The surface that this nanobody covers on the ketosteroid isomerase-like protein of Kitasatospora kifunensis takes in a helix near the N-terminus, part of a second helix, and neighbouring strands and loops. Every structure and outcome described here comes from computation, and no affinity has been measured.

The target sequence is: MVNLSADELADLHAEDAVYEFPLLTPGRPERYRNQAEIRQGFGAAWAAAPVRVEEIRSVVVHETTDPEVIVAEQQAFATITGTSRSFTLPFLLVMRVRDGRIVHVRDYADALRGAFELGRLAVVVDSLTASR

The starting nanobody is: EVQLQASGGGLVQAGGSLRLSCAASGSIVAAPSMAWYRQSPGKERELVAKSTNSRTEYADSVKGRFTISNDAAKNTVDLQMNSLKPEDTAVYYCNAKVLVIRKKRLVLADVWGQGTQVTVSS

Computed backbone of the complex, before any changes:
């Protein structure tokens, strides 16, 4: 799934779909409450990110005993803007699908690796420890 | 495997109407867009109408005359063509972008149906 725009990503989802980030994910809200928020939120985040996502790799999909629920293990392959340096970022999606649309997602991303690869680890640590 | 089956073409007099239908079969995780294209002899295939979850889009030449509609539960997309003109004569193709599971992986596939001939006589 390479070259998805925020519009194309949002169009996978139902109008009232909920998209959650259950793990601490700096710079993201806890959730987007509907398709419009998914579109706007990913659009803003991707425009601000200092990376170009070259490819989203599907590693494996697990079907569950609930026929509406699947679990997708994914990797983002990204290049840091203005450099030749690239990295992979694993993430896991727990998705509920209904009537040809995604209605709910929990997005478990490796935010620590993301911060490390972007040289933002100290900034994140300082932010979190200052609030203690 | 996802397949698109188009139907409803034929011969019609100018000013008449036709309804094209396209049905998708197979296991689909999500279908973010479905569209109709057409191709006249000697010309490139052109978009006629596109339906996404958030919007519809029409070629200028068909606005007000054609209406695209979909039924996500049935995985169908229809094109109602009214006030047909000889210029609408073409082979019409349905198209869908679909998210599917293939070999335990998520794949976004671009799928095309076989064409259906629409001929509008003057």
């Amino acid at each position: 799934m390479v070259n998805l725009s925020a519009d194309e990503l949002a169009d996978l989802h139902a109008e009232d779909a909920v998209y959650e980030f259950p793990l601490l994910t700096p710079g993201r809200p806890e959730r987007y409450r509907n398709q419009a928020e998914i579109r706007q939120g990913f659009g803003a985040a991707w425009a601000a990110a200092p990376v170009r996502v070259e490819e989203i790799r599907s590693v494996v999909v697990h079907e569950t005993t609930d026929p509406e629920v699947i679990v997708a293990e994914q990797q983002a392959f990204a290049t840091i803007t203005g450099t030749s340096r690239s990295f992979t970022l694993p993430f896991l999606l727990v998705m509920r699908v209904r009537d040809g649309r995604i209605v709910h997602v929990r997005d478990y991303a490796d935010a620590l690796r993301g911060a490390f690869e972007l040289g933002r680890l100290a900034v994140v640590v300082d932010s979190l420890t200052a609030s203690r | 495997e996802v397949q698109l089956q188009a139907s409803g073409g034929g011969l019609v007099q100018a000013g008449g109407s036709l309804r094209l239908s396209c049905a998708a079969s197979g296991s689909i995780v999500a279908a973010p867009s479905m569209a109709w294209y057409r191709q006249s002899p000697g010309k490139e295939r052109e978009l006629v109408a596109k339906s996404t979850n958030s919007r519809t889009e029409y070629a200028d030449s068909v606005k007000g005359r054609f209406t695209i509609s979909n039924d996500a539960a049935k995985n169908t997309v229809d094109l109602q063509m009214n006030s047909l003109k000889p210029e609408d004569t073409a082979v019409y193709y349905c198209n869908a972008k679909v998210l599917v599971i293939r070999k335990k992986r998520l794949v976004l596939a671009d799928v095309w149906g076989q064409g259906t001939q629409v001929t509008v006589s003057s």

Residues are numbered sequentially along each chain, without an antibody numbering scheme. Substitutions always refer to the binder, and the starting design is the current lead at the outset.

The first step combines Pro32Val, Asn53Ser and Asp110Asn. Pro32 in CDR1 rests on target Asp11 and Leu12, while Asp110 in CDR3 has no stable contact. Asn53 in CDR2 lies against target Asp11 and Arg101 and hydrogen-bonds to the His13 backbone. With these substitutions introduced, predicted affinity rises, and the variant becomes the current lead. Val32 meets target Glu8 and Leu12, Ser53 hydrogen-bonds to target Asp11 and Gln35, and Asn110 remains unengaged. Binder Leu108 reaches target Leu4, although CDR1 loses contacts with target Ile70 and Gly100. The serine's polar bonds may help, but no substitution can be credited alone.

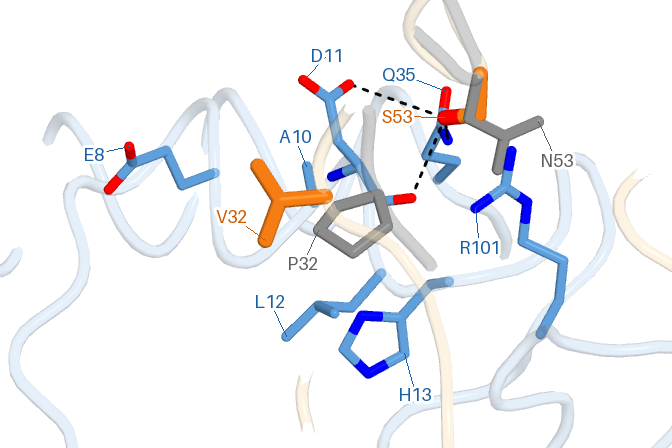
Asn53Ser and Pro32Val near target Glu8, Asp11, Leu12 and Gln35, with old side chains gray, new ones orange and target residues blue. Dashes in these pictures mark polar contacts in a single prediction; the text counts only contacts that most of the models share.

Next, Ala30Phe enlarges a CDR1 residue that touches target Leu12. It seems to diminish predicted affinity sharply. No reliable binding arrangement emerges, which suggests that there is too little room here for an aromatic ring.

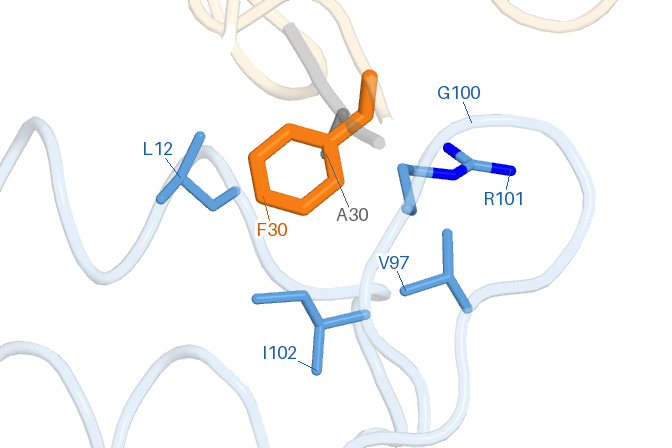
Ala30Phe beside target Leu12, Gly100 and Arg101.

Leu106 in CDR3 lies against target Val61 and hydrogen-bonds through its backbone to target Ser58. When Leu106Gln is evaluated, the result is a far looser predicted binder than the current lead. The complex cannot be modelled with confidence. Glutamine could still supply the backbone bond, so the likelier problem is a polar amide on a hydrophobic patch.

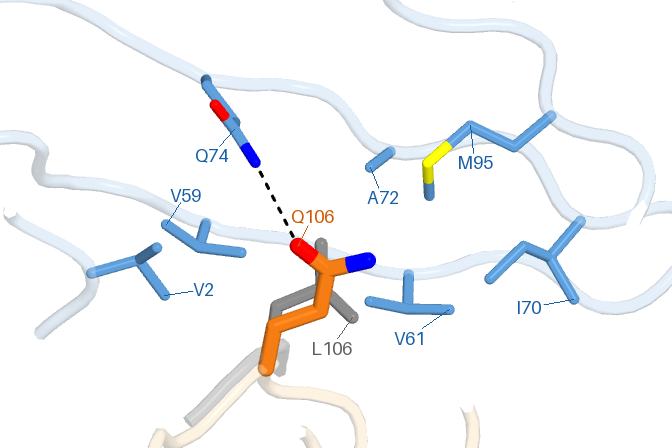
Leu106Gln among target Val61, Ile70, Ala72 and Met95.

The following step applies Val29Ile, Ile101Leu and Lys104Ile. Val29 in CDR1 touches target Val97; in CDR3, Ile101 covers target Val61 and Ile70, and Lys104 pairs backbone to backbone with Val61. Versus the current lead, this variant is predicted to be much the weaker binder. Ile29 keeps its contact, and Ile104 keeps the pairing while adding target Val60, but Leu101 no longer reaches target Ile70. The altered branching may matter, though this modest change hardly explains so large a decline.

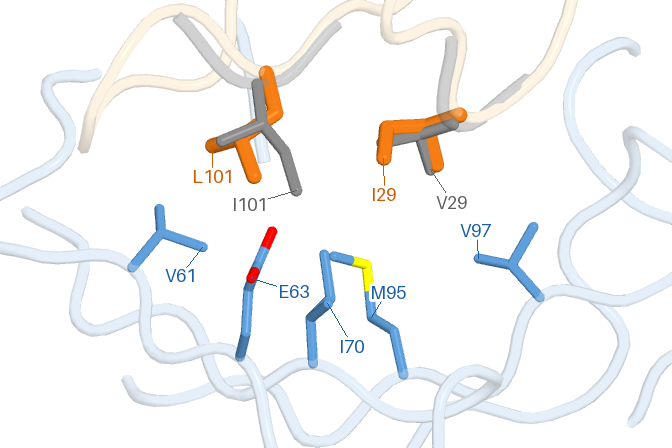
Val29Ile and Ile101Leu near target Val61, Ile70 and Val97.

Leu99Asp alters a CDR3 residue that sits against target Leu12. With it introduced, computed affinity falls. The aspartate still touches Leu12, and binder Val29 regains target Ile70, but binder Leu106 loses target Val61. Holding a carboxylate against a hydrocarbon side chain probably costs hydration without offering a polar partner in return.

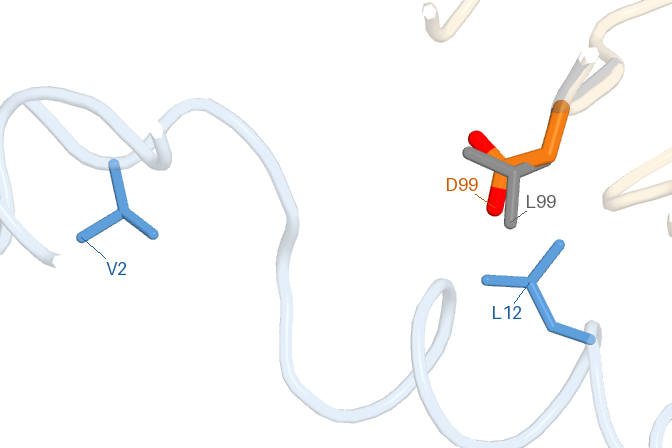
Leu99Asp beside target Val2 and Leu12.

Thr52Leu, Ser53Arg and Leu99Asn are then made together. Thr52 in CDR2 contacts target Asp11, Ser53 bonds to target Asp11 and Gln35, and Leu99 contacts target Leu12. The set seems to diminish predicted affinity greatly. No dependable model of the complex results. Crowding around Asp11 and the loss of a hydrophobic partner for Leu12 are both plausible causes.

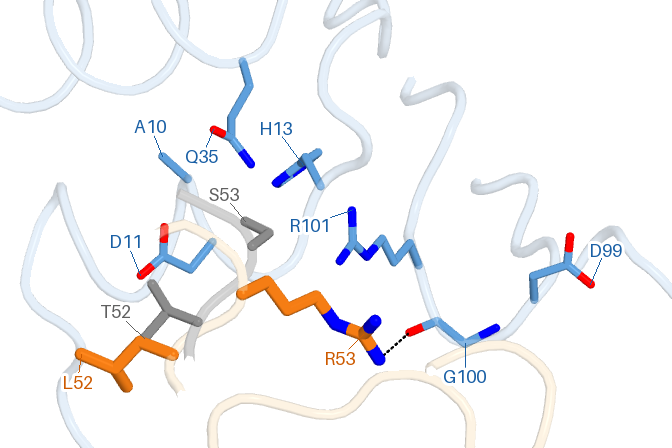
Ser53Arg and Thr52Leu near target Asp11, Gln35 and Arg101.

Ser53Asn and Ser54Thr change adjacent CDR2 serines, the first hydrogen-bonded to target Asp11 and Gln35, the second to target Asp11 and Arg39. The resulting nanobody is expected to bind far more loosely than the current lead. Asn53 resumes its starting contacts, while Thr54 only grazes target Asp11, Gln35 and Arg39. Threonine's extra methyl group may keep its hydroxyl out of bonding position, although the pair is not separated.

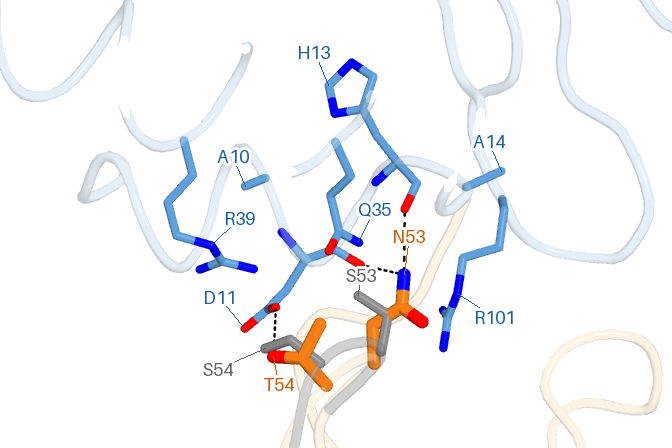
Ser53Asn and Ser54Thr near target Asp11, Gln35 and Arg39.

Another step joins Val32Gln, Ser53Met and Leu106Tyr. Val32 touches target Glu8 and Leu12, Ser53 bonds to target Asp11 and Gln35, and Leu106 engages target Ser58 and Val61. Against the current lead, the variant is probably a much weaker binder in the prediction. Its placement on the target is uncertain. All three side chains grow and the serine hydroxyl disappears, so either bulk or lost hydrogen bonding could be responsible.

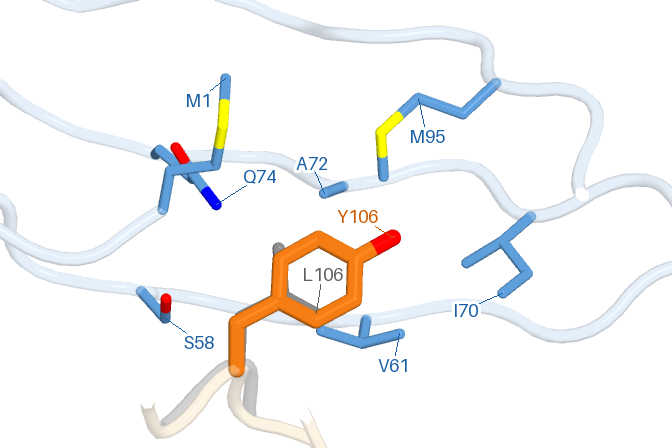
Leu106Tyr among target Ser58, Val61, Ile70 and Met95.

Val32Tyr and Ser53Asn revisit two of those positions, facing target Glu8 and Leu12 and target Asp11 and Gln35 respectively. They come with Arg105Gln, at a CDR3 residue that only brushes target Ser58, Val59 and Val61. With these introduced, predicted affinity holds about steady, and the current lead is retained. Tyr32 spreads to target Leu4 and Asp11, Asn53 bonds to target Asp11, His13 and Arg101, and Gln105 bonds to the target Ser58 backbone. Binder Leu106 gains target Ala72. However, binder Thr52 loses target Asp11, and binder Lys97 loses its salt bridge to target Glu8, so gains and losses may cancel. That asparagine is tolerated here casts more suspicion on the earlier Ser54Thr.

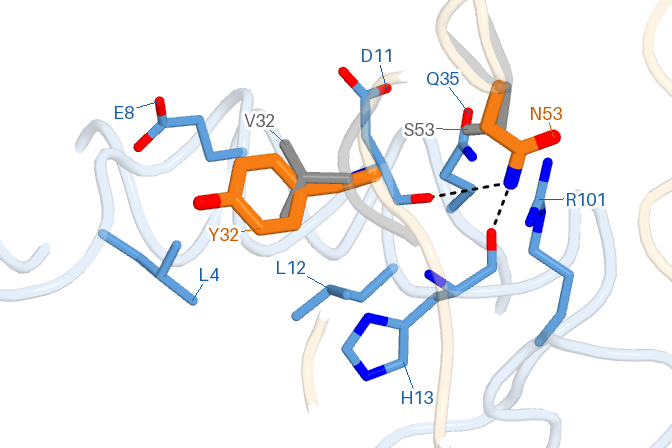
Ser53Asn and Val32Tyr near target Glu8, Asp11, Leu12 and Arg101.

Ala30Ser and Leu108Ile modify residues resting on target Leu12 and Leu4, respectively. The pair seems to enhance predicted affinity, and both pass into the current lead. Ser30 still touches Leu12 and adds hydrogen bonds to the backbone of target Leu12 and Gly100. Ile108 stays on Leu4, and binder Leu106 gains target Ala72. A small hydroxyl plausibly finds polar partners where phenylalanine would not fit, though the isoleucine may also contribute.

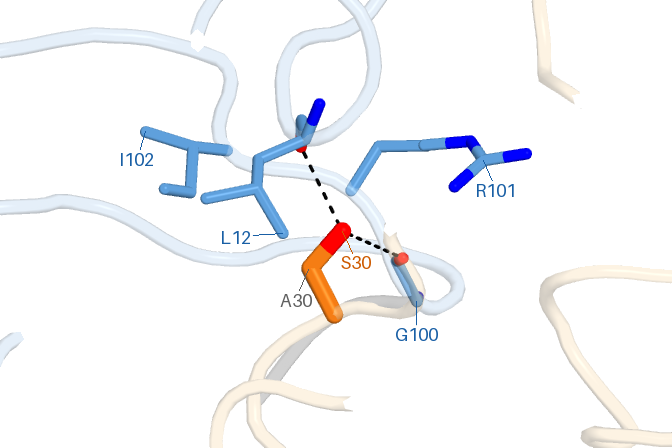
Ala30Ser beside target Leu12 and Gly100.

Ser30Leu replaces that serine, bonded to target Leu12 and Gly100, while Thr52Lys replaces the threonine against target Asp11. Evaluated together, they give a far looser predicted binder than the current lead. No convincing complex is obtained. Leucine removes the hydroxyl and adds bulk, echoing Ala30Phe, but the long lysine may also fit poorly despite the nearby negative charge.

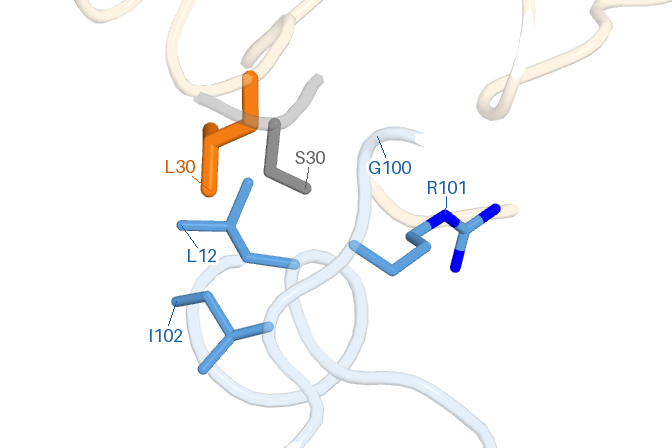
Ser30Leu beside target Leu12, Gly100 and Arg101.

The next step introduces Ala31Val, Val32Ile and Leu106Asn. The Ala31 backbone in CDR1 bonds to target Arg101, Val32 touches target Glu8 and Leu12, and Leu106 engages target Ser58, Val61 and Ala72. Relative to the current lead, the variant is expected to be far weaker. Its binding mode is unresolved. Asparagine may repeat the mismatch seen with Leu106Gln, although the larger CDR1 residues cannot be excluded as causes.

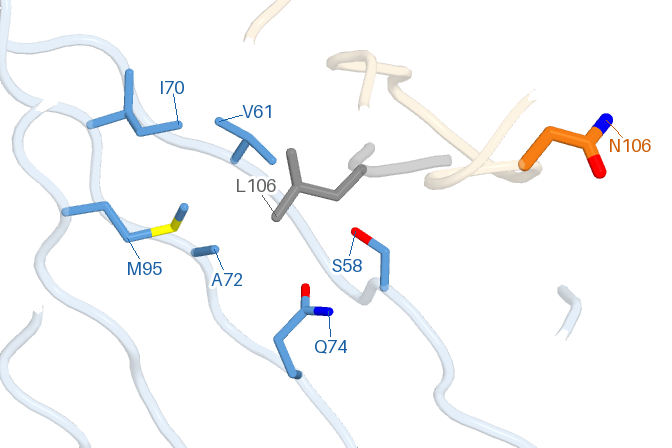
Leu106Asn, laid onto the earlier design's pose, near target Val61, Ile70 and Ala72.

Ser53Tyr alone replaces the serine that bonds to target Asp11 and Gln35. With it introduced, modelled affinity falls. The tyrosine spreads across target Asp11, Ala14, Glu15, Gln35 and Arg101 and bonds to the Glu15 backbone, but the serine's hydrogen bonds are gone. Broader coverage apparently does not compensate for them on this polar surface.

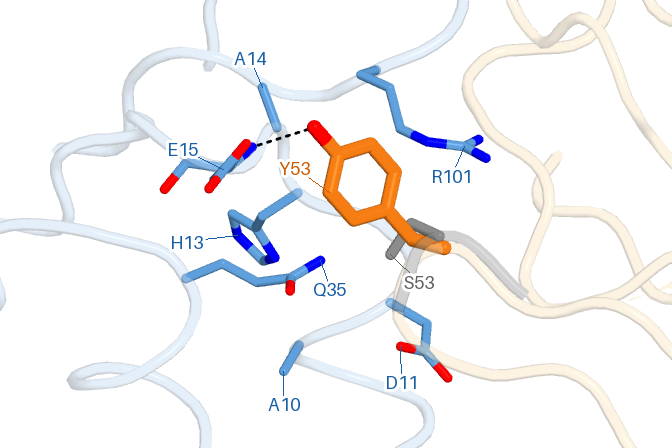
Ser53Tyr near target Asp11, Glu15, Gln35 and Arg101.

Val98Leu changes a CDR3 residue with no lasting target contact. It seems to enhance predicted affinity and is carried into the current lead. Leu98 makes no stable contact either, so the interface does not explain the gain; an effect on the shape of the loop is one possibility.

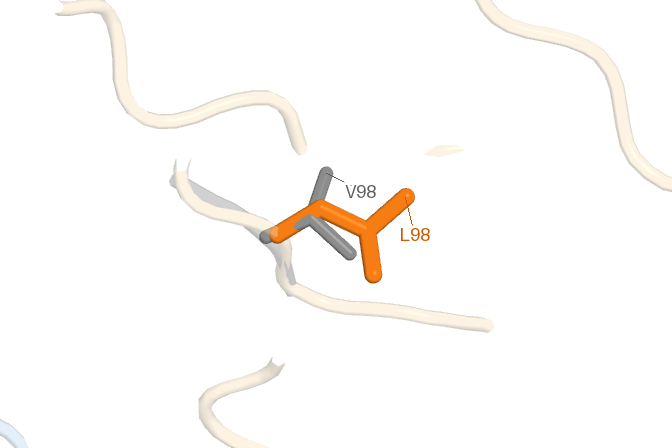
Val98Leu, with no target residue close enough to be drawn.

Lys97Arg, Ile101Tyr and Leu106Phe all lie in CDR3. Lys97 forms a salt bridge with target Glu8, Ile101 covers target Val61 and Ile70, and Leu106 engages target Ser58, Val61 and Ala72. This combination is predicted to bind far more loosely than the current lead. Arg97 preserves the salt bridge, Tyr101 trades target Ile70 for Glu63, and Phe106 extends to target Met1, Ile70 and Met95. The two rings may fit this patch less well than the aliphatic residues do, but neither is tested alone.

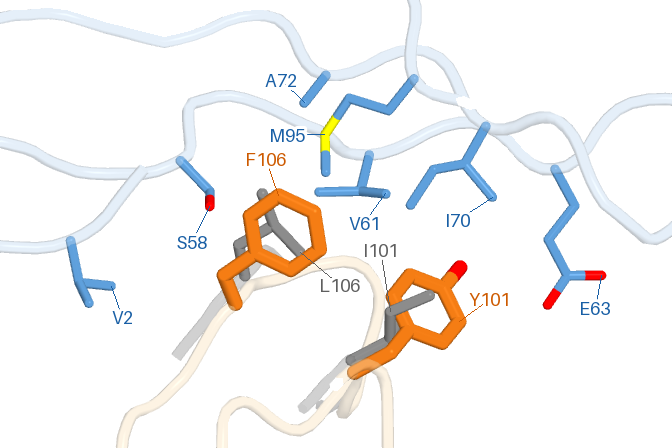
Leu106Phe and Ile101Tyr near target Val61, Glu63, Ile70 and Met95.

The best design overall carries Ala30Ser, Pro32Val, Asn53Ser, Val98Leu, Leu108Ile and Asp110Asn. It is predicted to bind far better than the starting nanobody, with a confidently modelled interface in which framework Ala72 and Ala73 also contact target Arg101 and Asp99, respectively.

Its sequence is: EVQLQASGGGLVQAGGSLRLSCAASGSIVSAVSMAWYRQSPGKERELVAKSTSSRTEYADSVKGRFTISNDAAKNTVDLQMNSLKPEDTAVYYCNAKLLVIRKKRLVIANVWGQGTQVTVSS

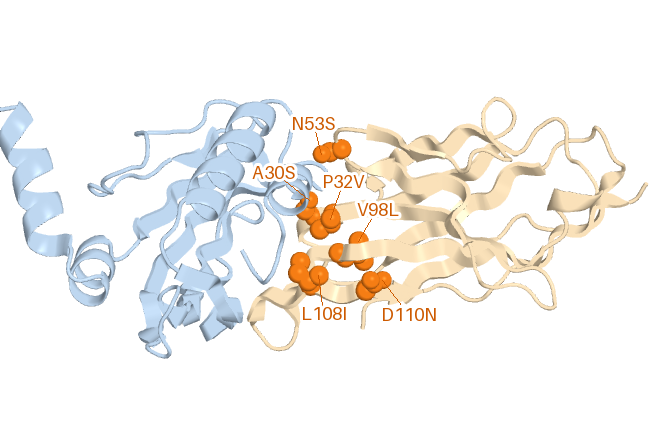
The whole final complex, with the target pale blue, the binder pale orange and side chains that differ from the start as orange spheres.

On the polar part of this target, the predictions favor small hydrogen-bonding side chains: serines at binder positions 53 and 54 for target Asp11, Gln35 and Arg39, and serine at binder position 30 for the target backbone at Leu12 and Gly100. On the hydrophobic part they favor aliphatic residues, with binder Val32 and Leu99 against target Leu12, and binder Ile101 and Leu106 over target Val61 and its neighbours. The best design also keeps the salt bridge from binder Lys97 to target Glu8, the backbone bonds from CDR3 to target Ser58 and Val61, and leucine at binder position 98, which helps without direct contact. Single substitutions argue against an aromatic ring at binder position 30 or 53, a negative charge at 99 and a polar amide at 106. Combined substitutions suggest, less firmly, avoiding bulk at 52 and 54 and rings at 101 and 106, even where a larger side chain touches more of the target.